The target was a carboxymuconolactone decarboxylase-like domain-containing protein from Bacillariophyta.

Target sequence: MTEESLEDKLPPYKTTSHKFVPRYTGPKEKDLTQEQKDIRDEILSTRKRTGLAGPFGPWLARPNIASPAQKLGKACRYDTNLSFRESELVILLTASKFKSHAEFDIHQGEALRAGLSLDVIQSIPRDDEFSHDVAIRRISCTLEKEVDEGKSSAHGLQREIAIVCFTAELLDTATVSDDTYQRTKQILGGDEVLVDITSIVGYYTYVAYTLNVFKIPSKPPIL

Starting minibinder sequence: MVKLTEDDLDKVSDENLVRFLAFLKENPAAKILYQDAFQEWYENEGDIDLDNVDPDERREAYVRAIGYFLKAIEEIKDDNPALYAEFEAFRAQ

All structures and binding outcomes described here were predicted computationally, not measured.

The first mutant combined Leu33→Tyr, in helix 2 of the binder, with Leu50→Tyr, in a loop. It was predicted to bind far less tightly than the parent sequence, at this stage the starting design. Leu33 had rested against the target's Arg113, and Leu50 against the target's Tyr13. Tyrosine is bulkier and more polar than leucine and may have fitted poorly at either site, but the mutant could not be placed reliably on the target, so its contacts were unknown. Neither change was kept.

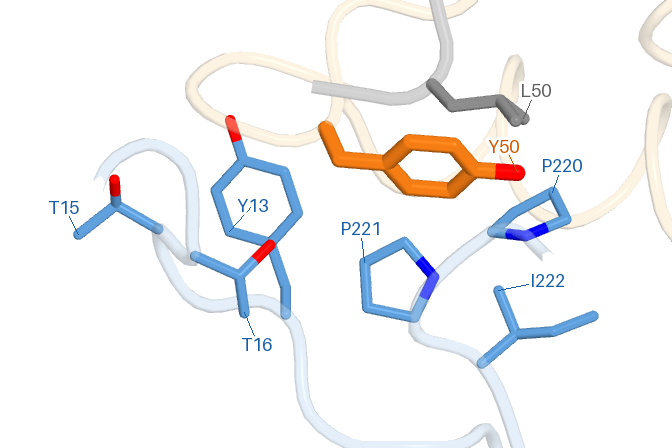
Leu50→Tyr is shown with the target's Tyr13, Thr15 and Ile222, with the old side chain in gray, the new one in orange and target residues in blue. The close-ups each come from a single predicted structure, whose polar contacts are dashed; some don't hold up in repeat predictions, and the text doesn't count them.

Val18→Leu in helix 1, together with Ile76→Leu in helix 3, was computed to be roughly binding-neutral. Leu18 retained the valine's contact with the target's Lys9 and also reached its Leu6, while Leu76 lay against the target's Arg113 as isoleucine had. Both exchanges preserved aliphatic character, which probably explained why they were tolerated. The parent sequence was retained.

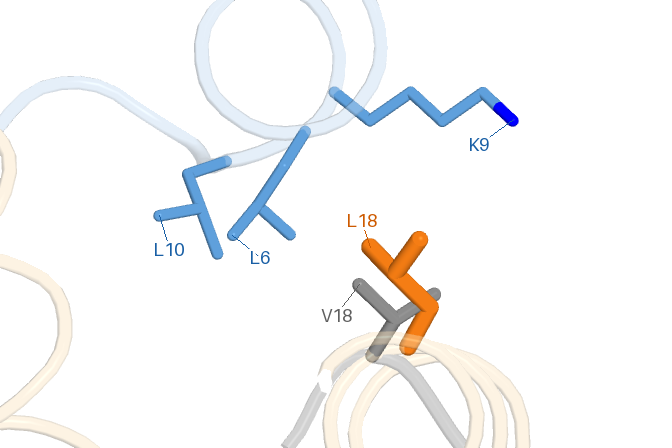
Val18→Leu is shown with the target's Leu6, Lys9 and Leu10.

Against the target, Leu33→Ala and Asp36→Ser in helix 2, with Glu75→Leu in helix 3, made for a far worse predicted binder. Serine removed a negative charge that had sat near the target's like-charged Glu110. However, alanine shortened a side chain that had touched the target's Arg113, and leucine could not reproduce the salt bridge from Glu75 to that arginine. Losses around Arg113 may have outweighed any relief of repulsion, although no dependable bound arrangement emerged to confirm this. The changes were discarded.

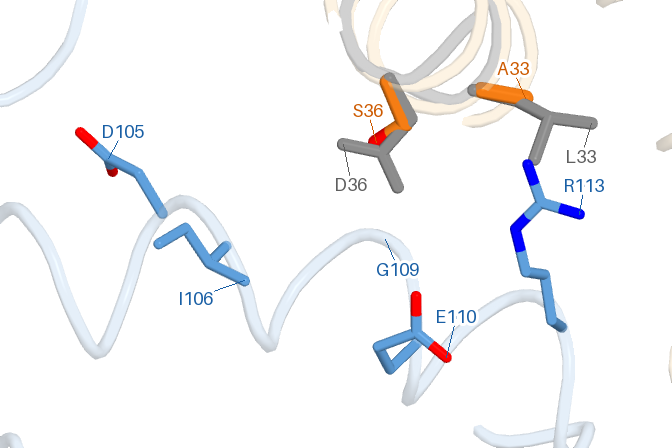
Asp36→Ser and Leu33→Ala are shown with the mutant overlaid on the parent's pose, near the target's Gly109, Glu110 and Arg113.

The complex between the target and the mutant carrying Asp14→Ser, Leu24→Tyr and Tyr42→Glu was modelled as less tight than that of the parent sequence. In helix 1, Ser14 gave up the aspartate's contact with the target's Leu6, while Tyr24 kept the target's Leu223 and added its Pro11. In helix 2, Glu42 formed a salt bridge to the target's Lys219, which tyrosine had only grazed. The binder's Leu17, Val18 and Leu21 also lost their former partners, suggesting that a shift in helix 1 cost more than the new contacts supplied. The mutant was set aside.

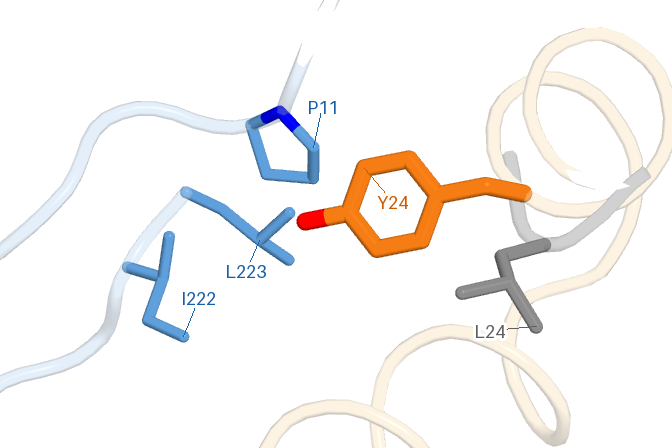
Leu24→Tyr is shown with the target's Pro11, Ile222 and Leu223.

The combination of Tyr34→Phe, Asn52→Asp and Tyr62→His was predicted to be about neutral for binding. Tyr62, in helix 3, had touched the target's Leu10, Ile222 and Leu223 and hydrogen-bonded to the backbone of its Pro11; the smaller histidine retained only Leu10. Phe34, in helix 2, merely brushed the target's Leu223, where tyrosine had packed, and loop position 52 made no lasting contact in either form. The binder's Val53 and Arg58 picked up contacts, but these did not clearly explain why the losses were tolerated. The parent sequence stood.

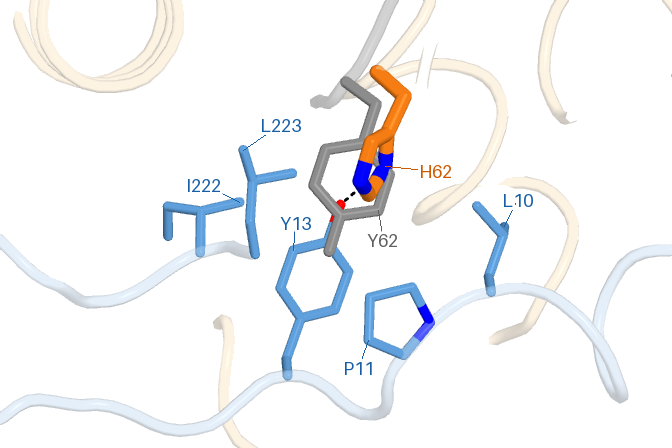
Tyr62→His is shown with the target's Leu10, Pro11, Tyr13, Ile222 and Leu223.

Asp14→Tyr and Leu24→Ser in helix 1, with Asn80→Leu in a loop, made for a much worse binder in the predictions. Asn80 had hydrogen-bonded to the backbone of the target's Leu112 and rested on its Gly115. Leu80 touched the target's Leu112 and Ser117, but its side chain could form no hydrogen bond. Ser24 lost the target's Leu223, whereas Tyr14 stayed against the target's Leu6. The missing hydrogen bond was a plausible contributor, though its effect was not isolated. None of the changes was carried forward.

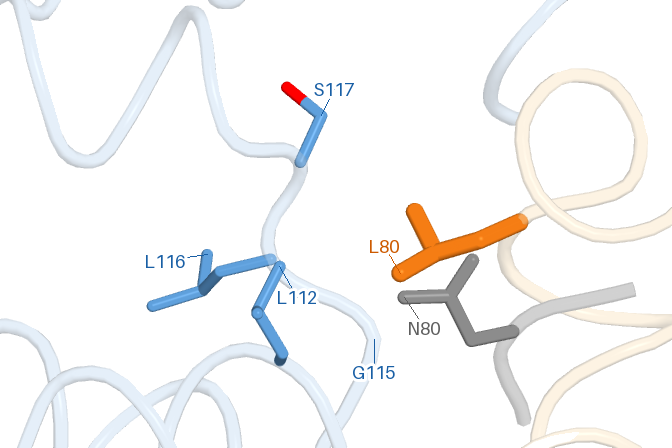
Asn80→Leu is shown with the target's Leu112, Gly115, Leu116 and Ser117.

The mutant bearing Asp14→Glu and Arg58→Met was expected to bind about as tightly as the parent sequence. Glu14 preserved both the negative charge and the contact with the target's Leu6. In helix 3, Met58 exchanged the arginine's salt bridge to the target's Glu7 for packing against its Tyr13. Either that salt bridge contributed little, it seemed, or the nonpolar contact compensated for it. The parent sequence was kept.

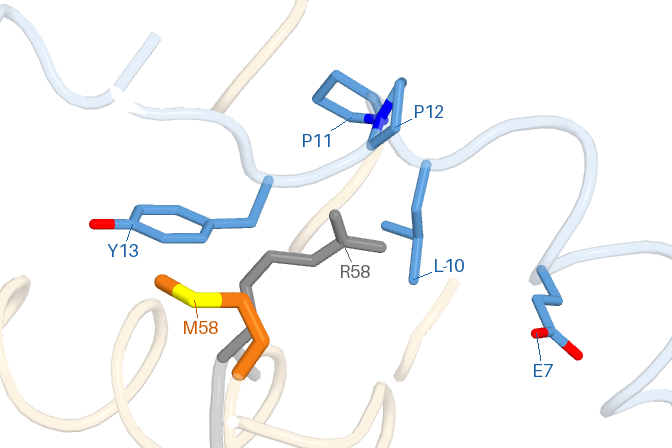
Arg58→Met is shown with the target's Glu7, Leu10 and Tyr13.

Gln35→Phe in helix 2, paired with Val53→Leu in a loop, was essentially binding-neutral as modelled. Gln35 had only skimmed the target's Pro221, Ile222 and Leu223, whereas Phe35 settled against Ile222. Leu53 lost the valine's marginal contact with the target's Tyr13. Elsewhere, the binder's Asp36 gained a salt bridge to the target's Arg113, but Leu21, Leu24 and Tyr34 of the binder all parted from the target's Leu223. Gains and losses apparently cancelled, and neither change was adopted.

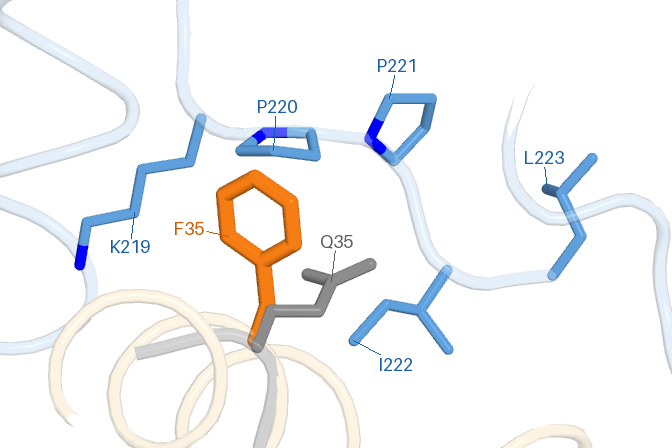
Gln35→Phe is shown with the target's segment from Lys219 to Leu223.

Against the target, Tyr34→Trp, Phe38→Trp and Glu40→Pro, all in helix 2, made for a worse predicted binder. Trp34 added the target's Ile222 to the existing contact with its Leu223, and Trp38 remained on Ile222. Pro40 scarcely reached the target's Arg49, on which glutamate had rested, and the binder's Gln39 lost the target's Lys219. Proline lacks the amide hydrogen needed for helical hydrogen bonding and may have disturbed the helix, although crowding by the tryptophans could not be excluded. The parent sequence remained in place.

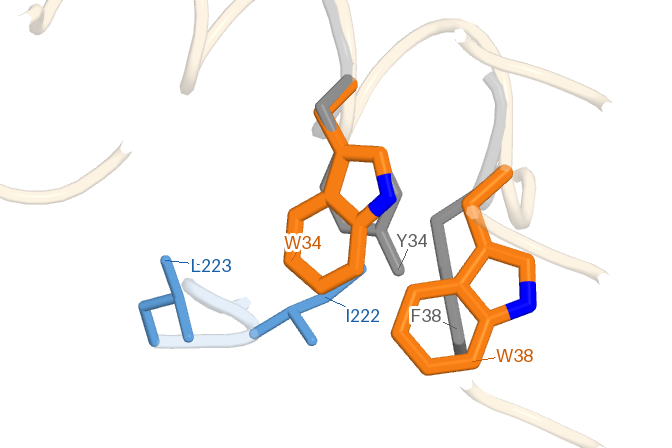
Tyr34→Trp and Phe38→Trp are shown with the target's Ile222 and Leu223.

The complex between the target and the mutant carrying Gln35→Asn and Ala72→Val was predicted to be tighter than that of the parent sequence. Where glutamine had made only glancing contact, Asn35 packed against the target's Pro221 and hydrogen-bonded to the backbone of its Ile222 and Leu223. Shortening the side chain by a methylene group appeared to position the amide for this exposed main chain. In helix 3, Val72 rested on the target's Arg113, which alanine had hardly reached, while the binder's Leu33 moved from that arginine to the target's Gly109 and Leu112. Either change could have been responsible, and both entered the new parent sequence.

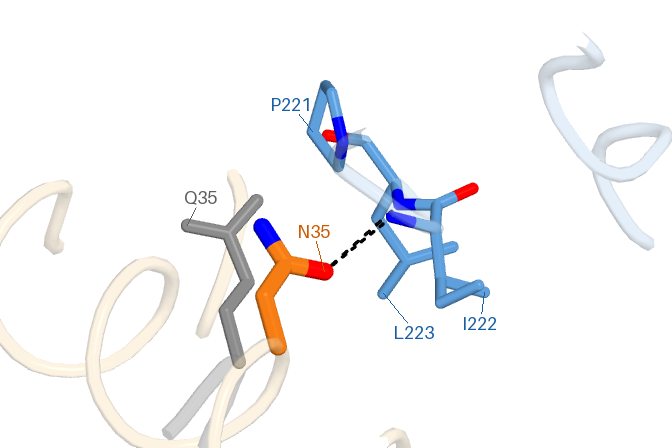
Gln35→Asn is shown with the target's Pro221, Ile222 and Leu223.

Tyr34→Phe and Gln39→Trp in helix 2, with Ala61→Gly in helix 3, were together a computed gain for binding. Trp39 kept the glutamine's contact with the target's Lys219 and its hydrogen bond to the backbone of the target's Pro220, and added packing against Pro220 and the nearby Ile222. An indole plausibly suited this site because it combines a hydrogen-bond donor with a broad nonpolar face. Phe34 touched the target's Ile222 as well as Leu223, and Gly61, like alanine, only brushed the target's Tyr13. The binder's Asn35 traded its backbone bond to the target's Leu223 for one to Pro220. The contributions could not be separated, and all three changes passed into the parent sequence.

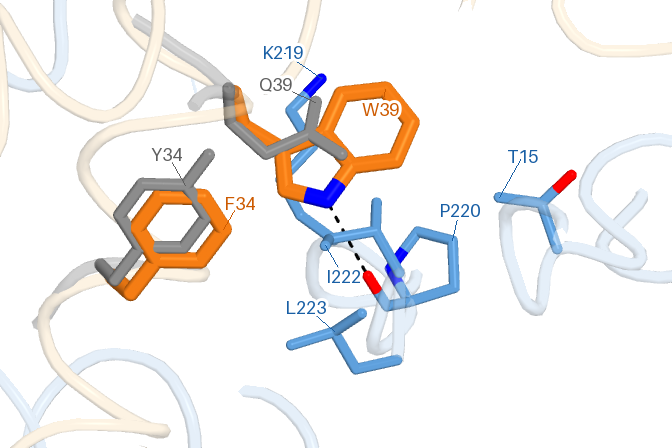
Gln39→Trp and Tyr34→Phe are shown with the target's Lys219, Pro220, Ile222 and Leu223.

Thr5→Asp in a loop and Ala82→Val in helix 4 made for a binder of about unchanged predicted strength. Position 5 had no persistent contact with the target before or after. Val82 reached the target's Lys151, which alanine had not, but this peripheral contact seemed to add little. The changes were not retained.

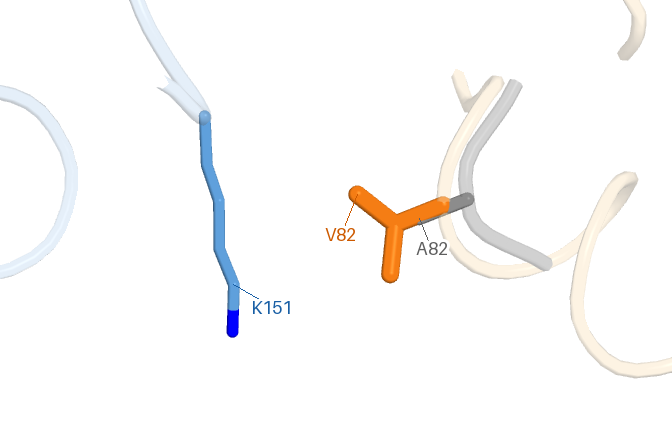
Ala82→Val is shown with the target's Lys151.

The mutant with Pro28→Leu and Ala29→Leu, both in helix 2, was computed to bind far less tightly than the parent sequence. Leu28 kept the proline's contact with the target's Leu118. Ala29 had nestled against both Leu112 and Leu118 of the target, but Leu29 touched only Leu112, and the binder's Asn80 lost its packing against the target's Gly115. New contacts arose elsewhere, including a salt bridge from the binder's Glu75 to the target's Arg49. This pattern suggested that the larger side chains displaced the binder from a close-fitting surface. Both were rejected.

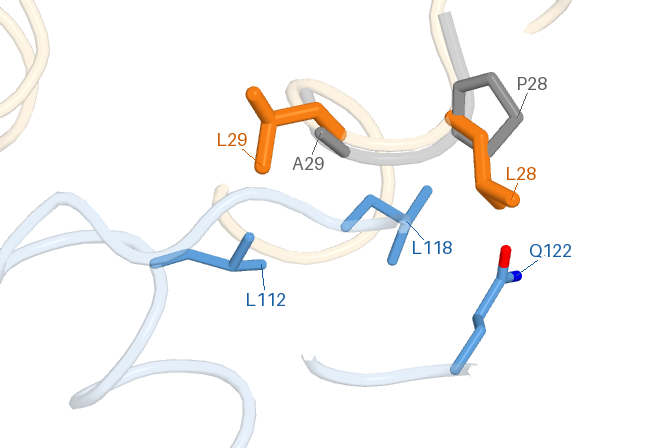
Ala29→Leu and Pro28→Leu are shown with the target's Leu112, Leu118 and Gln122.

Ser13→Thr in a loop, combined with Ala82→Val in helix 4, was predicted to be close to binding-neutral. Neither serine nor threonine engaged the target steadily, and Val82 this time gained only a slight touch on the target's Lys151, consistent with a position at the margin of the interface. The parent sequence was left as it was.

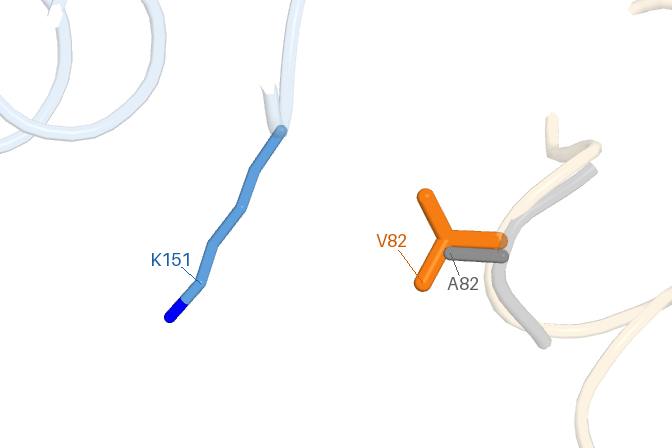
Ala82→Val is shown in this mutant alongside the target's Lys151.

Against the target, Val53→Pro in a loop and Ala65→Gly in helix 3 made for a binder with much the same modelled affinity. Pro53 lay against the target's Tyr13, as valine did in the parent sequence, so either compact nonpolar residue seemed adequate. Position 65 remained without a stable target contact. The binder's Ile48 also reached Tyr13, with no evident benefit, and neither change was kept.

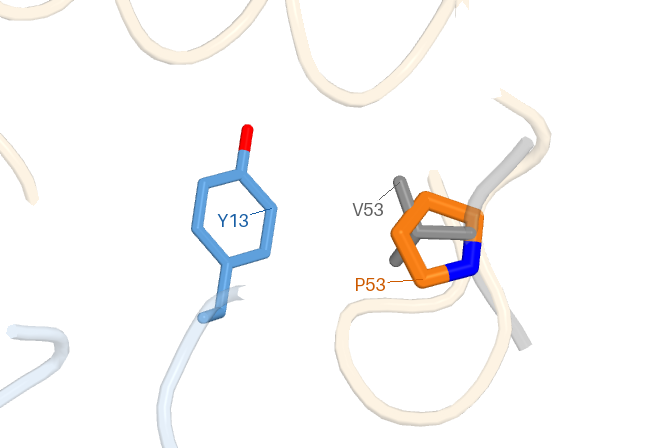
Val53→Pro is shown with the target's Tyr13.

The best design overall carried Tyr34→Phe, Gln35→Asn, Gln39→Trp, Ala61→Gly and Ala72→Val. It was predicted to bind far better than the starting design, and its interface was modelled with confidence.

Final sequence: MVKLTEDDLDKVSDENLVRFLAFLKENPAAKILFNDAFWEWYENEGDIDLDNVDPDERREGYVRAIGYFLKVIEEIKDDNPALYAEFEAFRAQ

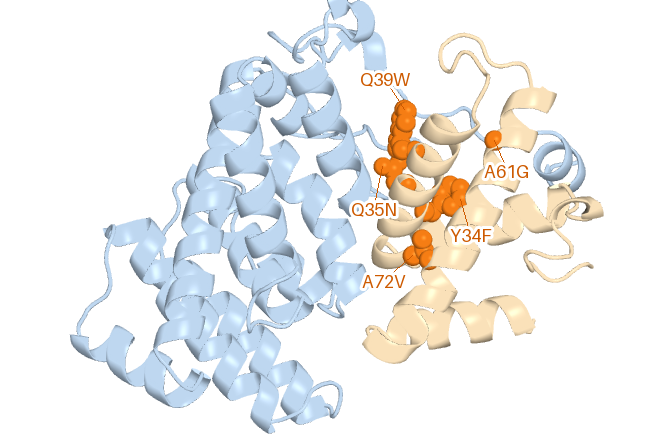
The whole final complex is shown with the target in pale blue, the binder in pale orange and the side chains that differ from the start as orange spheres.

The predictions favored a binder whose helix 2 met the target's terminal segment, Lys219 to Leu223, with both backbone hydrogen bonds and nonpolar packing. The preferred combination was a short amide at binder position 35, tryptophan at 39 and phenylalanines at 34 and 38, with Glu43 pairing with the target's Lys219. Because changes were made in groups, the evidence supported these residues as a set.

Along the target's Gln108 to Leu118, the favored binder had small residues at positions 28 and 29, aliphatic ones at 32, 33, 72 and 76, glutamate at 75 opposite the target's Arg113, and asparagine at 80 bonding to the target's backbone. The target's Leu10 to Tyr13 was covered chiefly by binder positions 17, 21, 50, 53, 58, 59 and 62. This patch appeared more permissive, accepting proline at 53, methionine at 58 or histidine at 62.

The predictions most strongly disfavored mutants that enlarged positions 28 and 29, put tyrosines at 33 and 50, or included leucine in place of the polar residue at 75 or 80. Mutants containing proline at 40, alanine at 33, or tyrosine or serine at 24 also fared worse, and changes confined to the margins of the interface brought no predicted gain.